Q: What surface of the target does the binder cover? The target is a bacterial DUF2508 domain-containing protein, possibly just one domain of it: MKKRKTSVNYEEKYLLSELKSTRNALAAAYSNFDYALDPYLIDSSIYELNSVQKRYMFLLERAKESNVEIPAEML

The starting binder is a nanobody: QVQLVESGGGSVQAGGSLRLSCAASGKTSHLQVMGWFRQAPGKEREGVAALDTFTGKTYYADSVKGRFTVSLDNAKNTVYLQMNSLKPEDTALYYCAATSEVGRDLLAPSAYAYWGQGTQVTVSA

Backbone model:
């Protein structure tokens, strides 16, 4: 059965929006890690960085499965 | 689920150069950091260089700074170690390593989940 073009457009917009948000969160997590001086904060920043990276990879995989074109600046 | 294969090792005289390659295959999209390690007979395995594949940031052991350069070819999933001005003390079995997580010390072996079998580098006086 053919999918509606409208439903594909909404999924594409959702995935691209989430990718952009998550990439920004990843950049922020790297910044927090770079500036952290307290050992406990450093540990916290490492967990956050790894968590956001996994979410980013999930979204990339989901976008590829849905044939969504990903702008190069988001990679 | 990730395989790492090193190549480019060999014998060279002091002052020479070698370039090591590490080709990654399998589920490589999750790899975040790639590193080079070495182990000489009777010594512990030590970190040589590392590269964060997301930021492009590189890290080097003090003993190799200015002489070794790590780089990545994303299209080929291959990391390189360019070794210049080689010294006899650089003689070791060189390993490629990779991980899906950022750690506190990227030159520590404990930070890495995947390892190659190594390639021998021998530097003659």
């Amino acid at each position: 059965m053919k999918k509606r073009k409208t439903s594909v457009n909404y999924e594409e917009k959702y995935l691209l929006s989430e990718l952009k948000s998550t990439r920004n969160a990843l950049a922020a997590a790297y910044s927090n890690f770079d500036y952290a001086l307290d050992p406990y904060l450093i540990d916290s920043s490492i967990y956050e960085l790894n968590s956001v990276q996994k979410r980013y990879m999930f979204l990339l995989e989901r976008a590829k499965e849905s044939n969504v074109e990903i702008p190069a600046e988001m990679l | 689920q990730v395989q790492l294969v090193e190549s480019g090792g060999g014998s060279v005289q002091a002052g020479g150069s070698l370039r090591l390659s590490c080709a990654a295959s399998g589920k490589t999209s999750h790899l975040q950091v790639m590193g080079w390690f070495r182990q000489a007979p009777g010594k512990e395995r030590e970190g040589v260089a590392a590269l964060d594949t997301f930021t492009g940031k590189t890290y080097y052991a003090d003993s190799v700074k200015g002489r070794f350069t790590v780089s990545l070819d994303n299209a080929k999933n291959t990391v390189y170690l360019q070794m210049n001005s080689l010294k006899p003390e650089d003689t070791a079995l060189y390993y490629c390593a990779a991980t899906s997580e950022v750690g506190r010390d990227l030159l520590a072996p404990s930070a890495y989940a995947y390892w190659g079998q190594g390639t021998q580098v021998t530097v003659s006086a």

A: The site is a helical face with hydrophobic, polar and charged side chains. Every structure and binding outcome here is a computer prediction, not a measurement. Numbering is sequential along each chain, with no antibody scheme, and mutations are always in the binder.

Q: After Ser100→Thr and Gly103→Thr in CDR3, does predicted binding go down?

A: No, it goes up, and both are kept. The start has no reliable docking position, whereas now Thr100 makes a backbone hydrogen bond to target Lys54 and Thr103 brushes target Ile46. Threonine may restrict the loop more than glycine, but neither mutation can be credited alone.

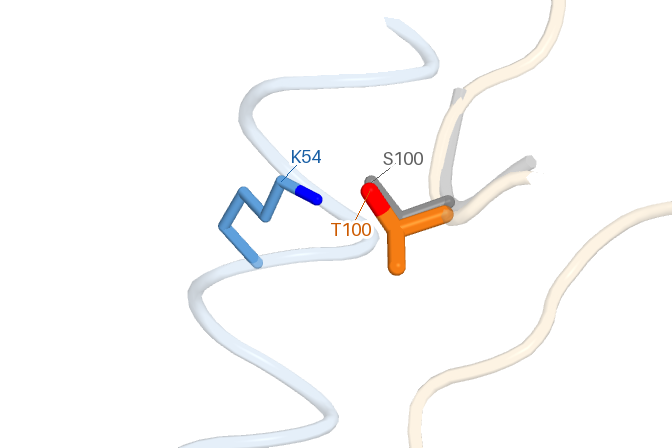
Ser100→Thr beside target Lys54, with the old side chain gray, the new one orange and target residues blue. The close-ups each come from a single predicted structure, whose polar contacts are dashed; the discussion ignores those that don't recur across predictions.

Q: Is Thr100→Arg with Arg104→Met, both in CDR3, predicted to be better, worse or the same as the running best?

A: Far worse, with no dependable placement. Thr100 has its backbone bond to target Lys54, while Arg104 lies against target Ile42 and Ile46 and forms a salt bridge with Asp43. Methionine cannot supply that charge, and arginine at 100 may be too bulky.

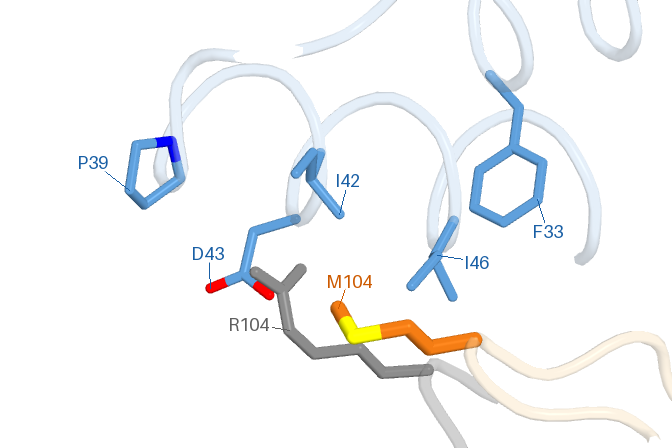
Arg104→Met with target Phe33, Pro39, Ile42, Asp43 and Ile46.

Q: Is Tyr59→Arg in CDR2 expected to make the binder stickier?

A: No, likely less sticky. Tyr59 has no stable contact with the target, yet the model cannot settle the arginine variant. The contacts do not explain this.

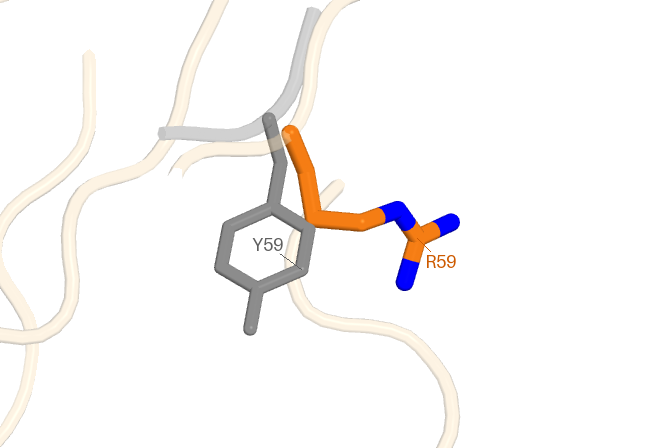
Tyr59→Arg, with no target residue close enough to draw.

Q: With Gln32→Ile in CDR1 and Phe54→Ile in CDR2, does predicted binding fall?

A: Yes, it falls, and the docking becomes uncertain. Gln32 hydrogen-bonds to target Tyr30 and Gln53, which isoleucine's side chain cannot do. Phe54 rests on target Arg23, Leu26 and Tyr30, a patch that a smaller residue probably covers poorly. Either change could be responsible.

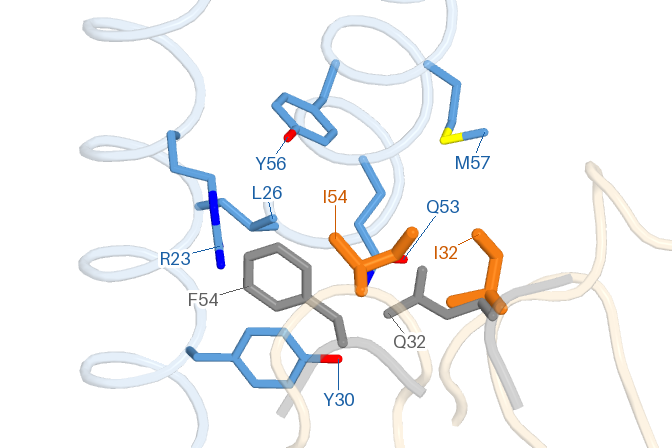
Phe54→Ile and Gln32→Ile with target Arg23, Leu26, Tyr30, Gln53, Tyr56 and Met57.

Q: How does Phe54→Glu with Arg104→Lys compare with the running best?

A: Its predicted binding is far worse, and no clear arrangement emerges. Glutamate puts a charge where the ring meets target Leu26 and Tyr30. Lysine stays positive, but may not reproduce arginine's fit against target Ile42, Asp43 and Ile46. The pairing hides their separate costs.

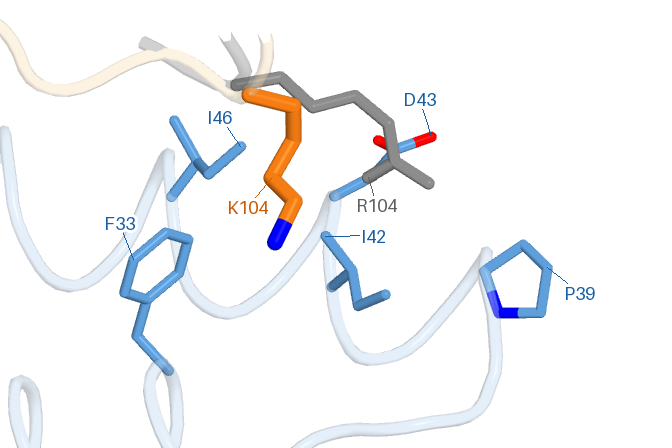
Arg104→Lys with target Phe33, Pro39, Ile42, Asp43 and Ile46.

Q: Are Gln32→Leu and Arg104→Tyr expected to add stickiness?

A: No, the binder is likely far less sticky, and it cannot be placed reliably. Leucine lacks the amide that bonds to target Tyr30 and Gln53, and tyrosine has no charge for target Asp43. Losing these polar links together plausibly explains the drop.

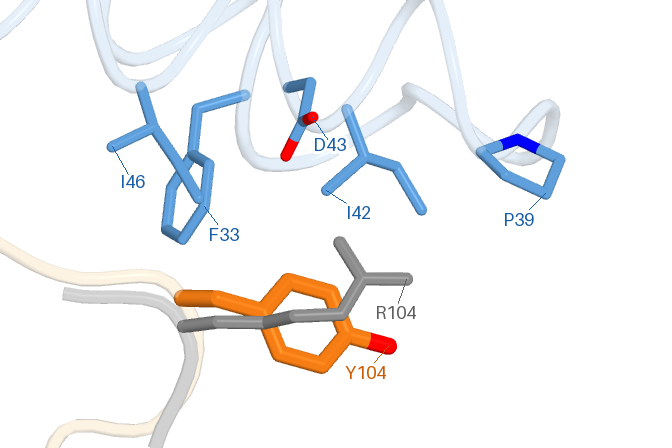
Arg104→Tyr with target Phe33, Pro39, Ile42, Asp43 and Ile46.

Q: Does predicted binding decline after Thr100→Trp?

A: Yes, sharply. Threonine's backbone bond to target Lys54 gives way to an unresolved complex. Tryptophan has the same backbone groups, so its bulk may crowd the interface or distort CDR3, as arginine's might.

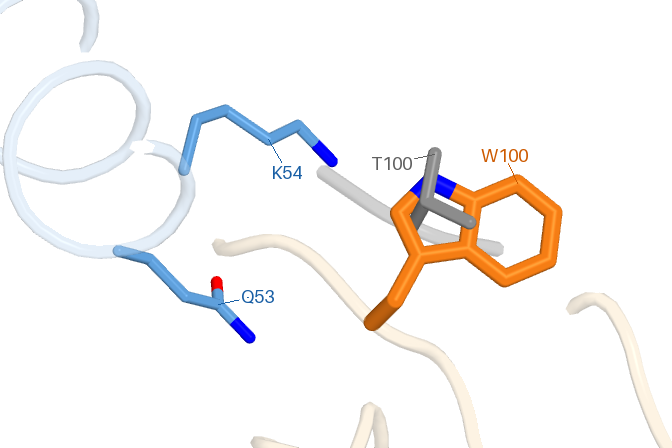
Thr100→Trp with target Gln53 and Lys54.

Q: Is Thr103→Asn modelled as better, worse or the same?

A: Worse. The light touch on target Ile46 disappears, and Asn103 finds no lasting partner. Target Lys54 also trades its bond with binder Thr100 for a salt bridge with binder Glu101. This suggests a loop shift that the new bridge does not make up for.

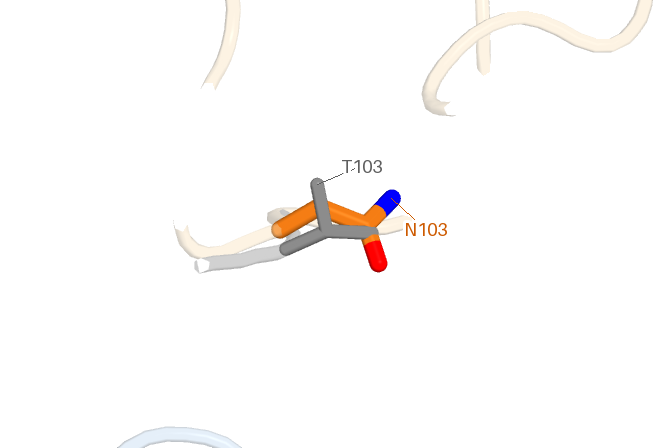
Thr103→Asn, with no target residue within drawing range.

Q: Are Ser29→Met in CDR1 and Val102→Ser in CDR3 predicted to make it stickier?

A: No, likely much less sticky, with no trustworthy docking. Ser29 hydrogen-bonds to target Glu61, while Val102 sits against target Leu49 and bonds through its backbone to Asn50. Methionine lacks the hydroxyl and serine offers little hydrophobic surface, so either could contribute.

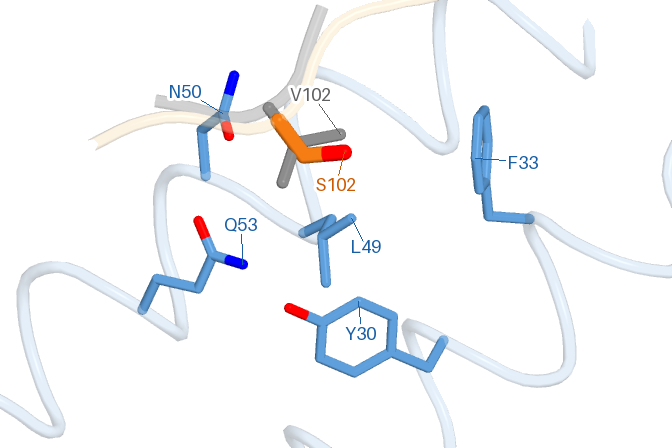
Val102→Ser with target Tyr30, Phe33, Leu49, Asn50 and Gln53.

Q: After Asp52→Leu in CDR2, does predicted binding weaken?

A: No, it strengthens, and Leu52 joins the running best. Aspartate touches and hydrogen-bonds to target Tyr30, while leucine nestles against both Tyr30 and Phe33. A hydrophobic side chain probably suits these rings better than a charge does.

Elsewhere, binder Gln32 switches a hydrogen bond from target Gln53 to Asn50, binder Phe54 reaches target Ala27, and binder Thr100 loses its bond to target Lys54.

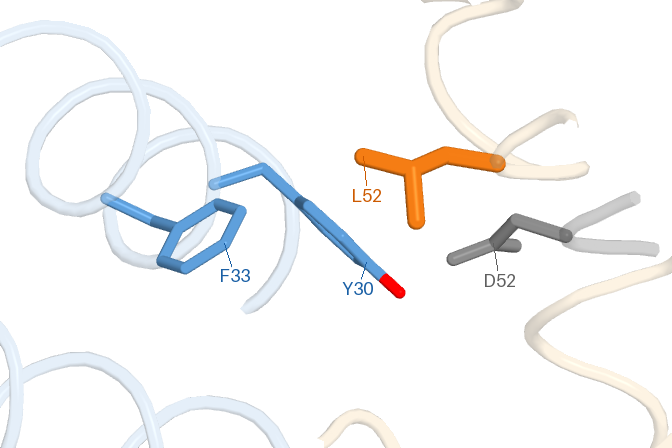
Asp52→Leu with target Tyr30 and Phe33.

Q: With Leu52 in place, is Tyr59→Arg predicted to be better, worse or the same?

A: About the same, so Tyr59 stays. Both side chains only graze target Phe33 and Asp34, and arginine forms no salt bridge. Given its earlier cost, the mutation's effect seems to depend on the rest of the design.

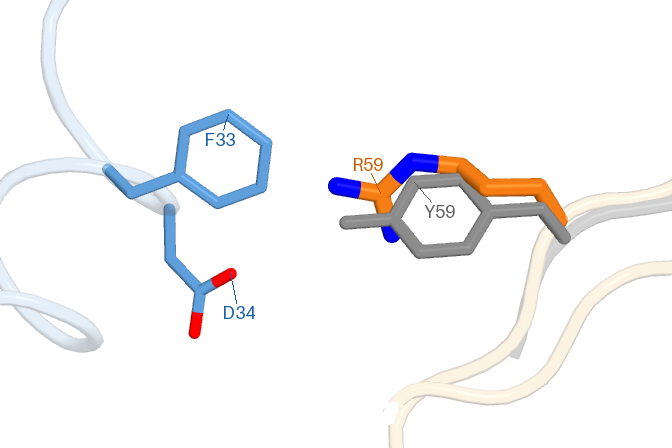
Tyr59→Arg with target Phe33 and Asp34.

Q: Are His30→Leu in CDR1 and Thr55→Val in CDR2 expected to make the binder stickier?

A: No, likely far less sticky. Binder position 30 still leans on target Met57, and position 55 on target Tyr30, so the contacts leave this unexplained. Both mutations remove polar groups, which might help shape the loops.

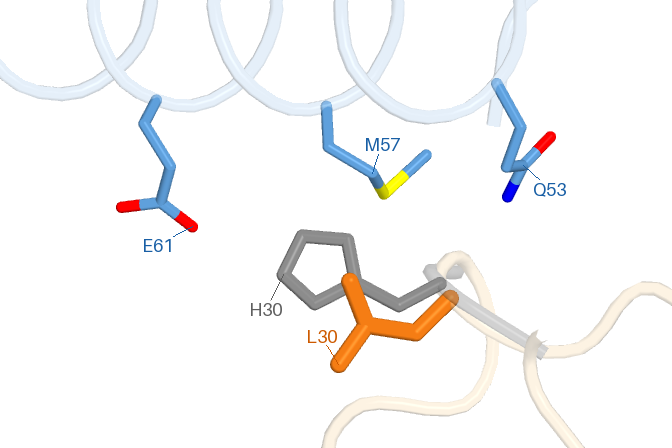
His30→Leu with target Gln53, Met57 and Glu61.

Q: Does Thr28→Tyr in CDR1 lower predicted binding?

A: No, it stays about level, and Thr28 remains. Neither side chain engages the target consistently, so the ring seems to have nothing to act on.

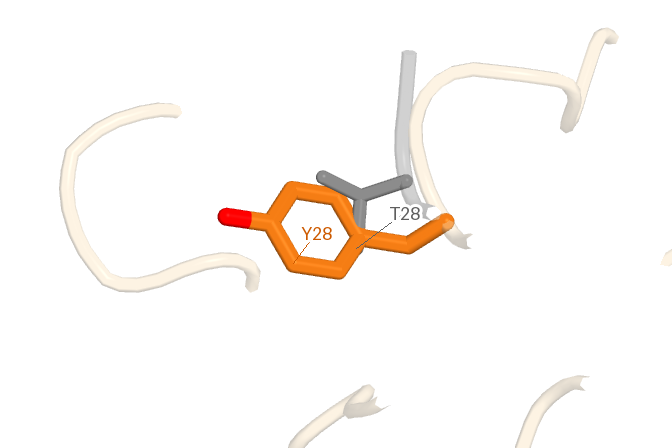
Thr28→Tyr, with no target residue near enough to show.

Q: Where does Phe54→Trp with Arg104→Leu stand against the running best?

A: It is predicted to bind far worse. Tryptophan keeps target Arg23, Leu26 and Tyr30, but exchanges Ala27 for Tyr56. Leucine retains only target Ile46, losing arginine's contact with Ile42, its salt bridge to Asp43 and its hydrogen bond to the Pro39 backbone. That makes Arg104→Leu the likelier cause, though it is not isolated.

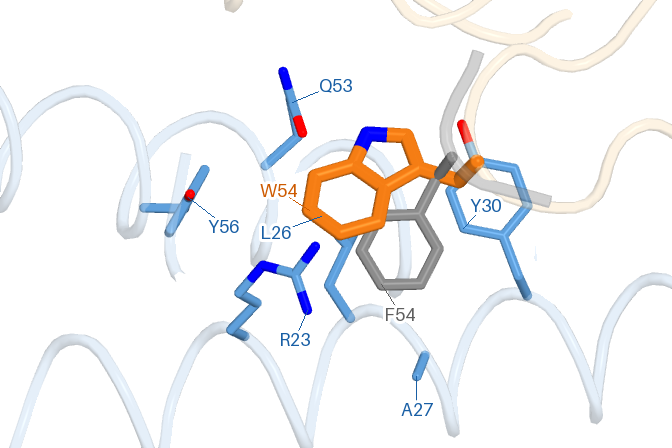
Phe54→Trp with target Arg23, Leu26, Ala27, Tyr30, Gln53 and Tyr56.

Q: Are Ser29→Leu and Thr100→Ser expected to increase stickiness?

A: Yes, the binder is likely stickier, and both carry forward, restoring the original serine at 100. Before and after, position 29 only skims target Gln53 and Met57, and position 100 skims target Asn50. These contacts reveal neither the reason nor which mutation helps.

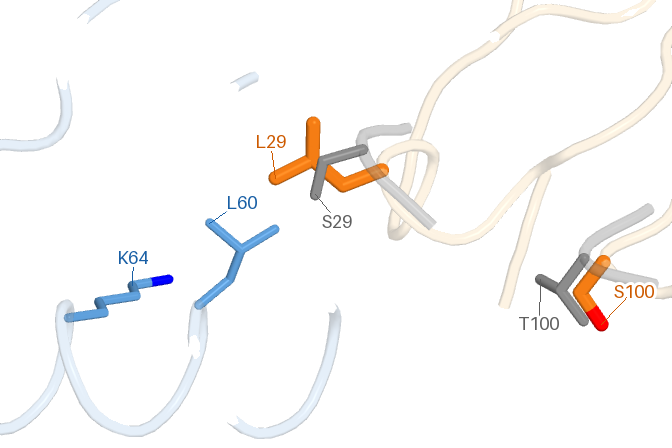
Ser29→Leu and Thr100→Ser with target Leu60 and Lys64.

Q: Now that its neighbor is Leu29, does Thr28→Tyr reduce predicted binding?

A: No, it is again roughly level, and the running best stands. Threonine and tyrosine both still lack a steady partner on the target.

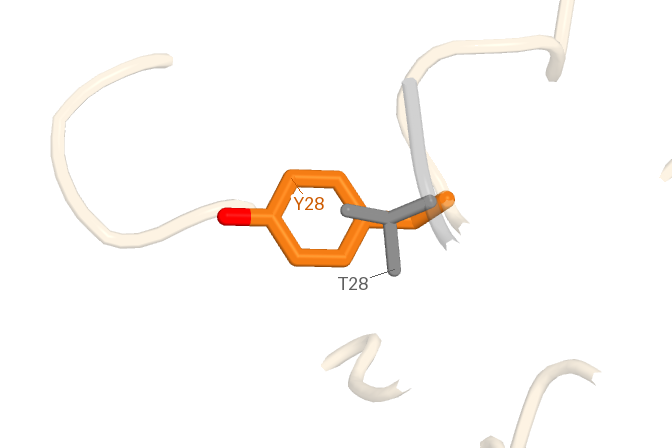
Thr28→Tyr, with no target residue in drawing range.

Q: Is Phe54→Thr with Glu101→Leu in CDR3 computed to be better, worse or the same?

A: Worse. Threonine keeps target Tyr30 but loses Arg23, Leu26 and Ala27. Leu101 presses against target Asn50, which glutamate only brushes. The lost coverage at 54 probably outweighs that closer contact.

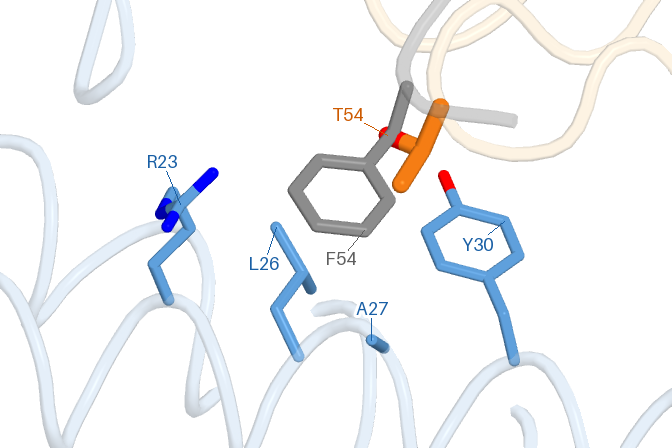
Phe54→Thr with target Arg23, Leu26, Ala27 and Tyr30.

Q: Are Thr28→Tyr and Glu101→Ile predicted to make the binder stickier?

A: No, it is likely about unchanged, and neither is kept. Position 28 still makes no consistent contact, and isoleucine grazes target Asn50 just as glutamate does. The charge at 101 appears dispensable here.

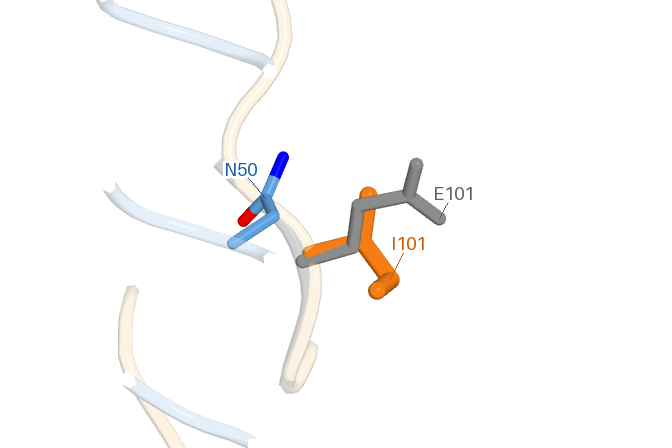
Glu101→Ile with target Asn50.

Q: Which design is best overall?

A: The one carrying Ser29→Leu, Asp52→Leu and Gly103→Thr. Its predicted binding is far better than the start's, though the modelled interface is only moderately certain. Its sequence is: QVQLVESGGGSVQAGGSLRLSCAASGKTLHLQVMGWFRQAPGKEREGVAALLTFTGKTYYADSVKGRFTVSLDNAKNTVYLQMNSLKPEDTALYYCAATSEVTRDLLAPSAYAYWGQGTQVTVSA

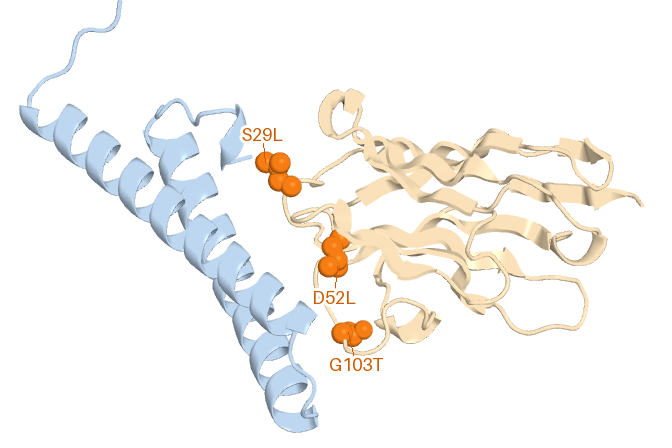
The final complex, with the target pale blue, the binder pale orange and side chains that differ from the start as orange spheres.

Q: What does this target want from a binder?

A: The predictions favor hydrophobic cover around target Tyr30. Binder Leu52 and Thr55 rest against it, Phe54 extends from it across target Arg23, Leu26 and Ala27, and Val102 spans target Tyr30, Phe33 and Leu49. Leucine over aspartate at 52 is the clearest single gain.

They also favor specific polar partners. Binder Gln32 hydrogen-bonds to target Tyr30 and Asn50, and the backbone of Val102 also bonds to Asn50. Binder Arg104 pairs with target Asp43 and the Pro39 backbone, while binder Lys57, never varied, forms a salt bridge with target Asp34. Binder His30 adds contact with target Met57.

Every variant replacing Gln32, Phe54, Val102 or Arg104 is predicted to lose ground, though always with a second mutation present. The predictions also argue against bulk at 100, asparagine at 103, and making 30 and 55 nonpolar together. Tyrosine at 28 and arginine at 59 offer no predicted gain.